Designing a minibinder for dynein light chain roadblock-type 2

The target is dynein light chain roadblock-type 2 from Aphidini, possibly one domain of the protein.

Target sequence: MNDIHHEFEETVKRIQSHNGVDGVIVVNNNGDLITSTLDMRSSVNNAEMMSKLADNAKGFVRNLDPTNELTVLRMGSKRREVLVAPGKFHLNIFFRQIIF

Starting binder: DDEESFVEVMVELLLRMPEDDALEFFKDFVELEAIRAGNDPEEVRKAVAEVILELFKRGMDPDVIEMMANYFEDFDDDEDDELLKELKEALKS

Every structure and outcome here comes from prediction, and none has been measured.

Q: What happens when the binder's Glu24, in helix 2, is changed to Asp?

A: The predicted effect is neutral, and the starting design remains the parent, the best design so far. Either acid only grazes the target's His18, so shortening the side chain probably costs little. The salt bridge from binder Glu8 to target Arg74 also disappears, with no evident penalty.

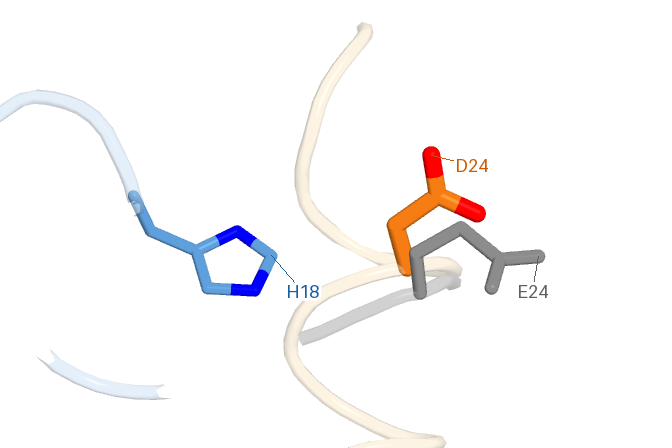
Glu24 to Asp beside target His18, with the old side chain in gray, the new one in orange and target residues in blue. Here and below, any dashes link polar atoms that lie close in one sampled model; only those that persist from model to model count as bonds in the text.

Q: How does the binder fare with Glu4 to Asp and Glu8 to Asn, both in helix 1?

A: The pair is computed to be strongly unfavorable and is dropped. In the parent, Glu4 sits near the like-charged target Glu69, while Glu8 hydrogen-bonds to the target's Thr71, rests on Val72 and pairs with Arg74. The variant cannot be placed reliably on the target. The shorter, neutral Asn may fall short of these partners, but either substitution could be responsible.

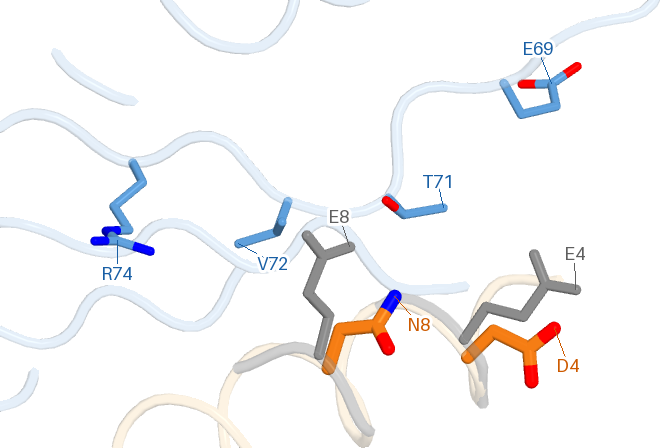
Glu4 to Asp and Glu8 to Asn, with target Glu69, Thr71, Val72 and Arg74.

Q: What about Gly38 to Lys, in the binder loop after helix 2?

A: The predicted effect is negative, so the parent stays. Gly38 has no lasting contact with the target, and the Lys variant has no dependable bound position, so contacts do not explain the result. Glycine may allow a backbone turn that Lys makes less readily.

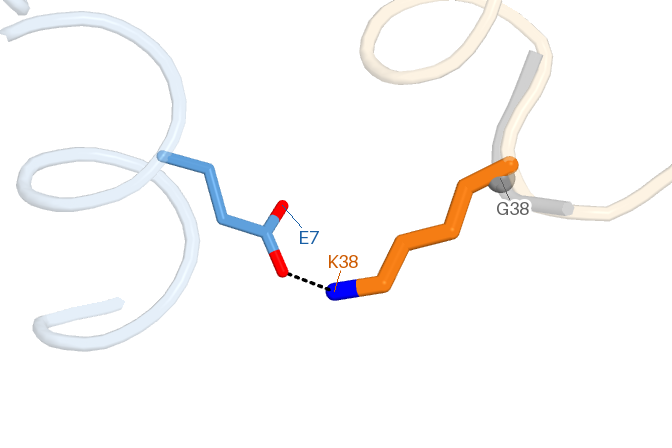
Gly38 to Lys, shown with target Glu7.

Q: What comes of Asp21 to Leu, in the binder loop before helix 2, with Leu32 to Trp in that helix?

A: A large negative effect is predicted, and neither is kept. Asp21 lies against the target's His18 and hydrogen-bonds to it, which a Leu side chain cannot do. Leu32 nestles among the target's Phe8, Thr11, Ile15 and Phe94, where Trp may be too bulky. Either could explain why the modelled complex becomes uncertain.

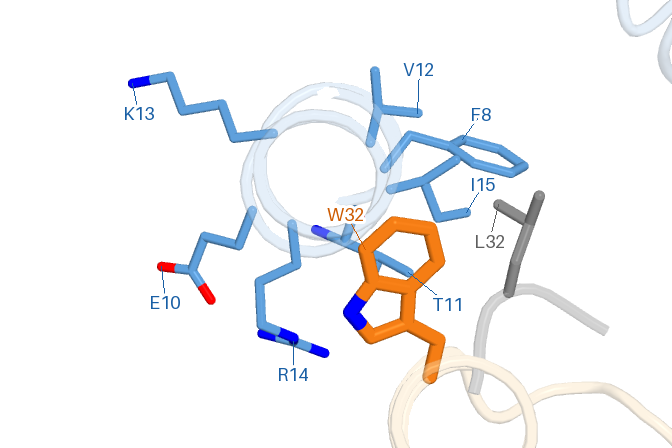
Leu32 to Trp, overlaid on the parent's pose, with target residues including Phe8, Thr11 and Ile15.

Q: How does Ile35 to His, late in the binder's helix 2, turn out?

A: It is computed to be highly unfavorable and is set aside. Ile35 leans on the target's Glu7 and Phe8, whereas the His variant finds no convincing placement. A flat, polar ring is probably a poor replacement for branched hydrocarbon against Phe8.

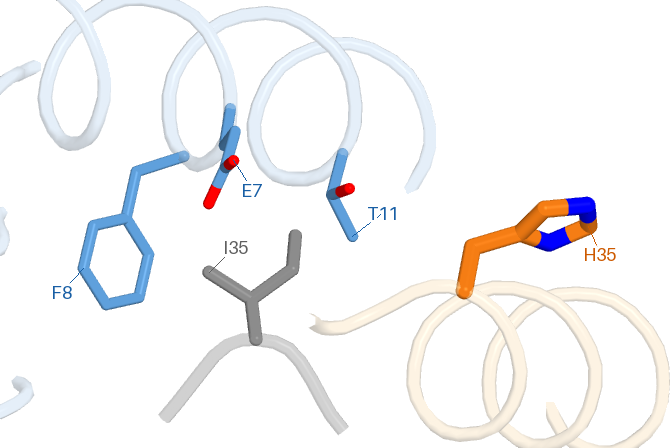
Ile35 to His, overlaid on the parent's pose, with target Glu7, Phe8 and Thr11.

Q: What follows from Val9 to Ala in the binder's helix 1, with Met17 to Ala in the next loop?

A: The predicted effect is strongly negative, and the parent stands. Val9 covers a hydrophobic patch of target Val72, Ala85 and Phe94, and Met17 rests on target His18. With both trimmed to methyl groups, no reliable complex emerges. Lost nonpolar packing is a likely cause, though each position's share is unknown.

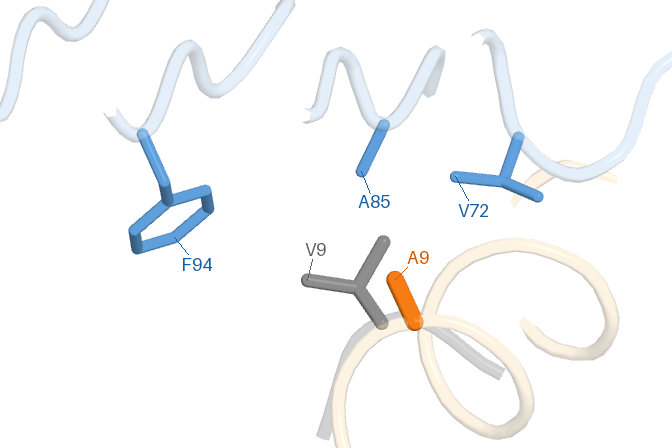
Val9 to Ala, overlaid on the parent's pose, with target Val72, Ala85 and Phe94.

Q: What does Ile35 to Lys do in the binder's helix 2?

A: This substitution is computed to be very unfavorable and is discarded. Lys could in principle pair with the target's Glu7, but the variant has no trustworthy bound arrangement. Taken with the His result, this suggests that Ile's nonpolar contact with target Phe8 matters more than a possible polar partnership.

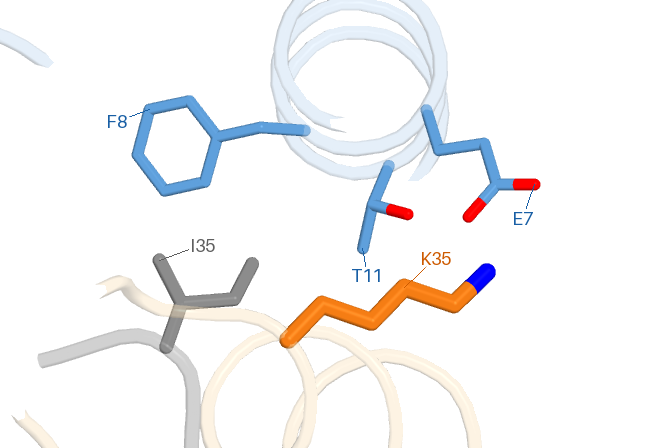
Ile35 to Lys, with target Glu7, Phe8 and Thr11.

Q: What is the result of Phe25 to Tyr with Leu32 to Arg, both in the binder's helix 2?

A: Their predicted effect is sharply negative, so both are dropped. Tyr adds a hydroxyl to the ring that meets target His18. Arg brings a charge into Leu32's largely hydrophobic site beside target Phe8, Ile15 and Phe94. Burying that charge would be costly, but the variant's placement is uncertain and Tyr may contribute too.

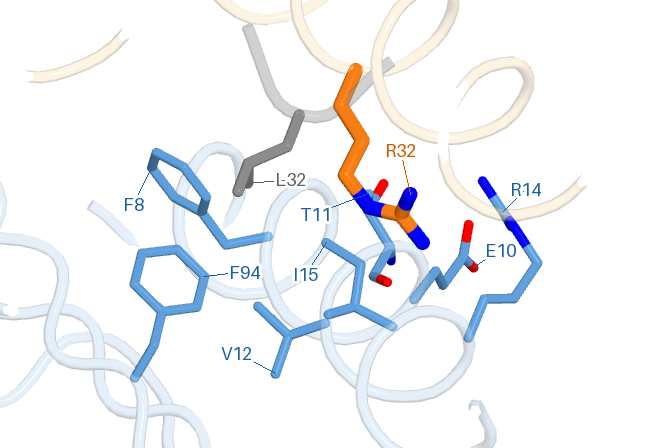
Leu32 to Arg, overlaid on the parent's pose, with target residues including Phe8, Arg14, Ile15 and Phe94.

Q: And Phe25 to Trp on its own, in the binder's helix 2?

A: The change is computed to be strongly unfavorable, leaving the parent in place. Phe25 sits against target His18, while the Trp variant cannot be positioned with confidence. There may be little room for anything larger than Phe, which would also fit the Tyr result.

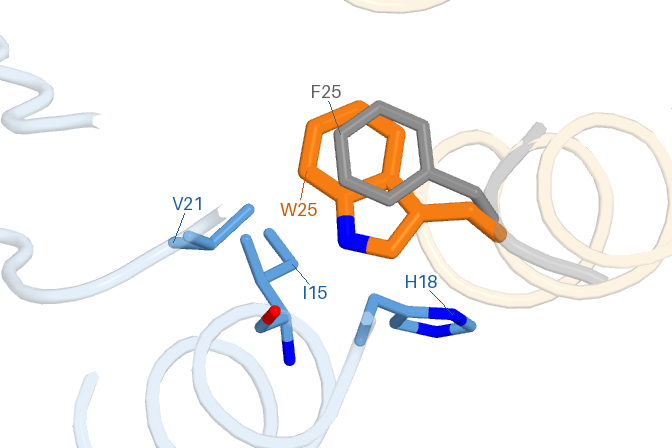
Phe25 to Trp, overlaid on the parent's pose, with target Ile15, His18 and Val21.

Q: What happens with Asp1 to Ser, at the binder's N-terminus?

A: The predicted effect is positive, and this variant becomes the parent. Both residues make a backbone hydrogen bond to target Glu69, but Ser does so without bringing a negative charge near that acid, which plausibly eases repulsion. Elsewhere, binder Leu13 gains contact with target Arg96, and binder Glu8 loses its salt bridge to target Arg74.

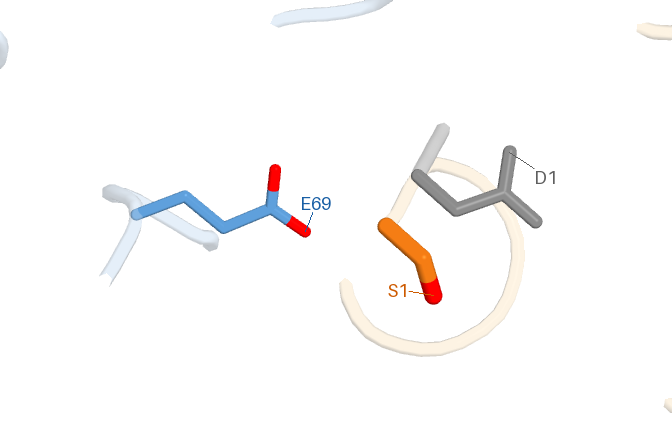
Asp1 to Ser beside target Glu69.

Q: How do Glu12 to Asp in the binder's helix 1 and Glu31 to Gln in helix 2 fare together?

A: They are computed to be very unfavorable, and the Ser1 parent is retained. Asp12 keeps the salt bridge to target Arg74. Gln31, however, only brushes the target's Thr11 and Arg14, where Glu31 pressed on the former and formed a salt bridge with the latter. Binder Arg16 also loses its packing against target Arg96. The contacts point toward position 31, but this trial cannot separate the substitutions.

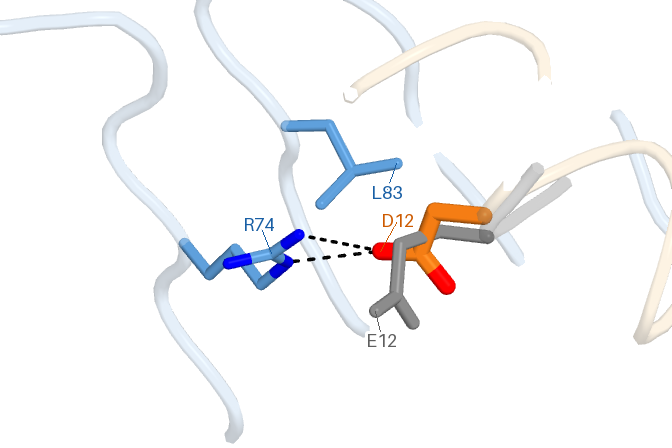
Glu12 to Asp, with target Arg74 and Leu83.

Q: What does Arg36 to Gln do at the end of the binder's helix 2?

A: It is computed to be favorable and joins Ser1 in a new parent. In the previous parent, Arg36 makes only glancing contact with the target's Phe8 and Asn92. Gln settles against the target's Phe8 and His90 and hydrogen-bonds to Asn92. A shorter, neutral amide seems to suit this partly aromatic, partly polar site better than a long, charged side chain.

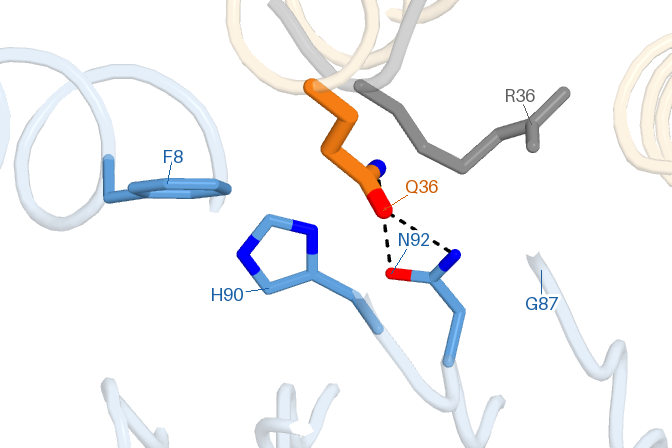
Arg36 to Gln, with target Phe8, Gly87, His90 and Asn92.

Q: What comes of Phe29 to Leu in the binder's helix 2, with Ala37 to Asn in the following loop?

A: The predicted effect is positive, and both are carried forward with Ser1 and Gln36. Phe29 touched target Phe94, and Leu keeps that contact while also reaching target Ile15. Neither Ala37 nor Asn37 engages the target consistently. Binder Glu12 and Leu13 gain backbone hydrogen bonds to target Arg96, and binder Met17 now meets target Asn19. The smaller Leu may let the helices seat more closely, though a contribution from Asn37 cannot be excluded.

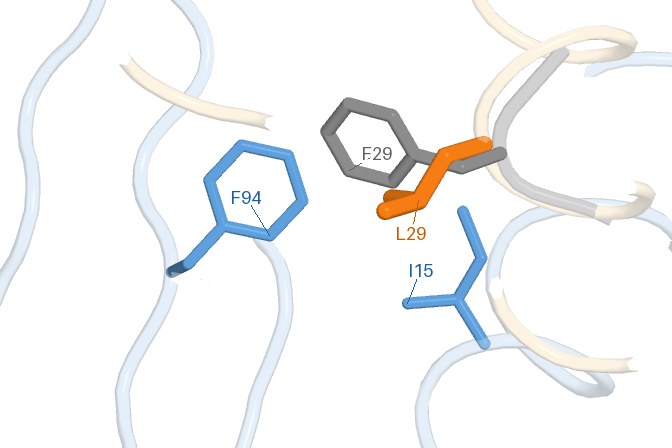
Phe29 to Leu, with target Ile15 and Phe94.

Q: How does Asp2 to Ala, at the start of the binder's helix 1, turn out?

A: The predicted effect is negligible, so the parent keeps Asp2. Ala still lies against the target's Gly87 and Lys88 but cannot make Asp's hydrogen bond to the Lys88 backbone. That bond appears to be dispensable.

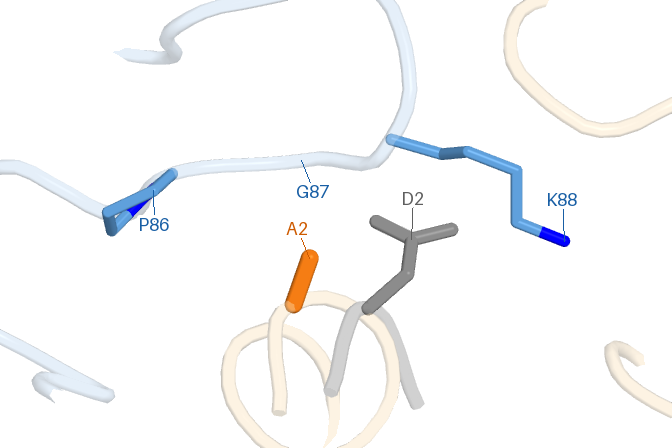
Asp2 to Ala, with target Pro86, Gly87 and Lys88.

Q: What about Val9 to Phe in the binder's helix 1, with Glu24 to Ser in helix 2?

A: The combination is computed to be unfavorable and is not kept. Phe retains the target's Ala85 and Phe94 and reaches Leu83 and Asn92, but leaves Val72. Ser24, like Glu, only skims target His18. Binder Arg16 gains packing on target Glu81, yet binder Glu12 and Leu13 lose their backbone hydrogen bonds to target Arg96, and Leu13 its packing there. The larger ring may shift helix 1, although its effect is not isolated.

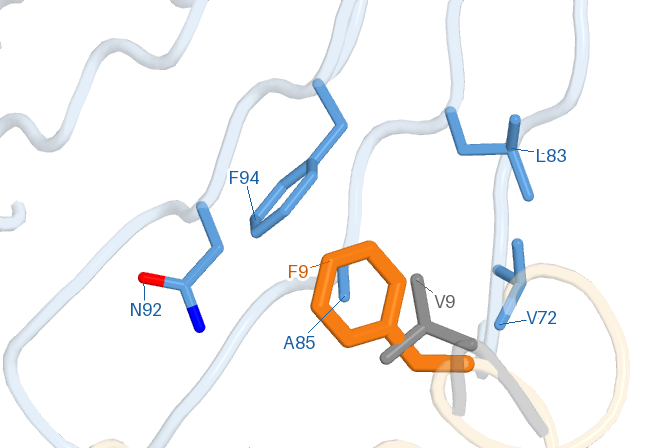
Val9 to Phe, with target Val72, Leu83, Ala85, Asn92 and Phe94.

Q: What is the effect of Glu31 to Ile, in the binder's helix 2?

A: A negative effect is predicted, and Glu31 stays. Both side chains rest on target Thr11, and in this parent Glu31 has no salt bridge to lose. Farther away, binder Glu12 and Leu13 lose their hold on target Arg96. The local contacts do not explain this, though a general benefit from negative charge near target Arg14 would fit both the Ile and Gln variants.

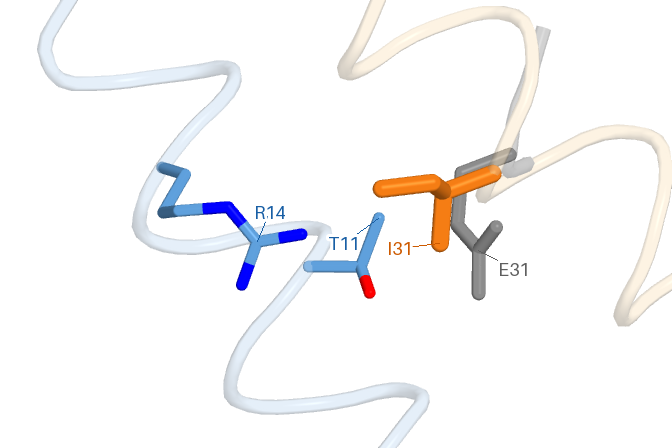
Glu31 to Ile, with target Thr11 and Arg14.

Q: How does the binder respond to Phe25 to Ile, in helix 2?

A: The substitution is computed to be unfavorable and is dropped. In this parent Phe25 spans the target's His18 and Val21, whereas Ile reaches only His18. Binder Arg16 picks up contacts with target Arg74 and Arg96, and binder Met17 with target Gly20. However, binder Glu12 comes away from target Leu83, and both it and Leu13 lose their backbone bonds to target Arg96. Alongside Tyr and Trp, this suggests a site closely matched to Phe.

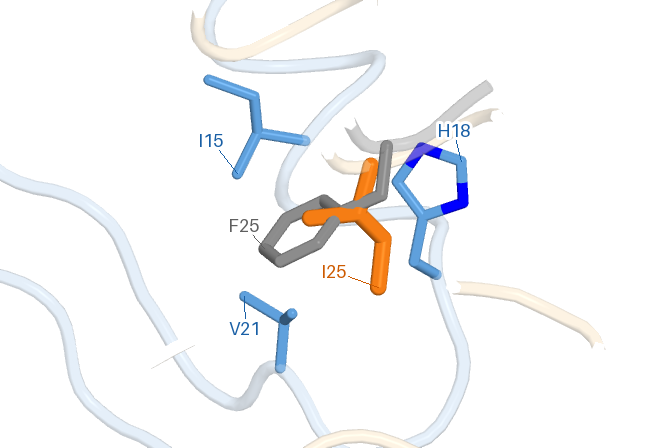
Phe25 to Ile, with target Ile15, His18 and Val21.

Q: What follows from Glu4 to Ser with Ser5 to Asn, both in the binder's helix 1?

A: Essentially no change is predicted, and the parent is retained. Ser4 removes a like charge near target Glu69, but binder Asp2 now approaches that acid and loses its contact with target Gly87 and its bond to Lys88. Ser5 touched the target's Thr71 and Pro86 and hydrogen-bonded to both backbones, whereas Asn keeps only the bond to Pro86. Binder Glu8 also loses its bond to target Thr71. Gains and losses may cancel, or these contacts may matter little.

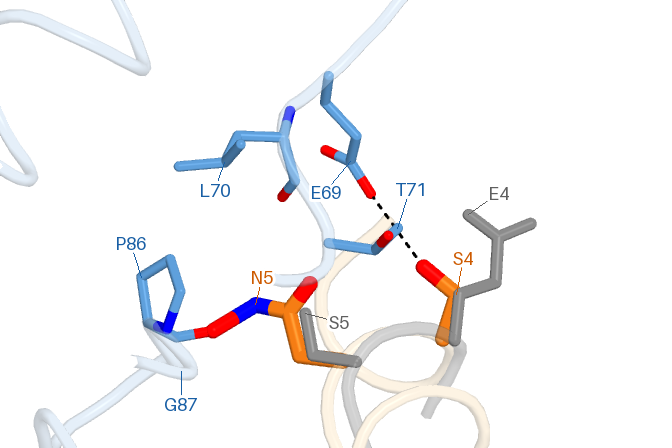
Glu4 to Ser and Ser5 to Asn, with target Glu69, Leu70, Thr71, Pro86 and Gly87.

The best design overall carries Asp1 to Ser, Phe29 to Leu, Arg36 to Gln and Ala37 to Asn. It is computed to be far more favorable than the start, with a confidently predicted interface.

Final binder: SDEESFVEVMVELLLRMPEDDALEFFKDLVELEAIQNGNDPEEVRKAVAEVILELFKRGMDPDVIEMMANYFEDFDDDEDDELLKELKEALKS

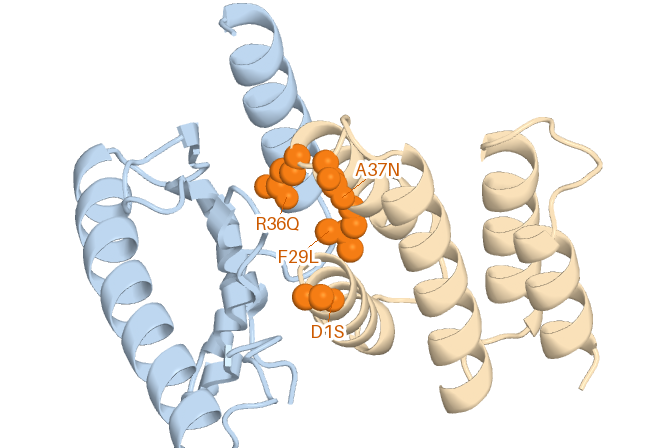
The whole final complex, with the target in pale blue, the binder in pale orange and side chains that differ from the start as orange spheres.

For this target, the predictions favor a hydrophobic center built from medium-sized side chains. Binder Val9 and Leu13 cover the target strands around Phe94, while binder Leu29, Leu32 and Ile35 cover the adjoining surface formed by target Phe8, Ile15 and Phe94. Phe is preferred at binder position 25, against target His18 and Val21.

Around that center, they favor a neutral amide at binder position 36 for target Asn92, Ser over Asp at position 1 beside target Glu69, and retaining Glu31 and Gly38. The best design also keeps salt bridges from binder Glu12, Arg16 and Asp28 to target Arg74, Glu81 and Arg14, respectively, though none was tested alone. Binder positions 2 and 24 appear tolerant.

The predictions argue against polar or charged residues at binder position 35 and against enlarging or shrinking Phe25. Less certainly, because these were paired substitutions, they also disfavor resizing Val9, placing bulk or charge at position 32, and any change that pulls helix 1 away from target Arg96.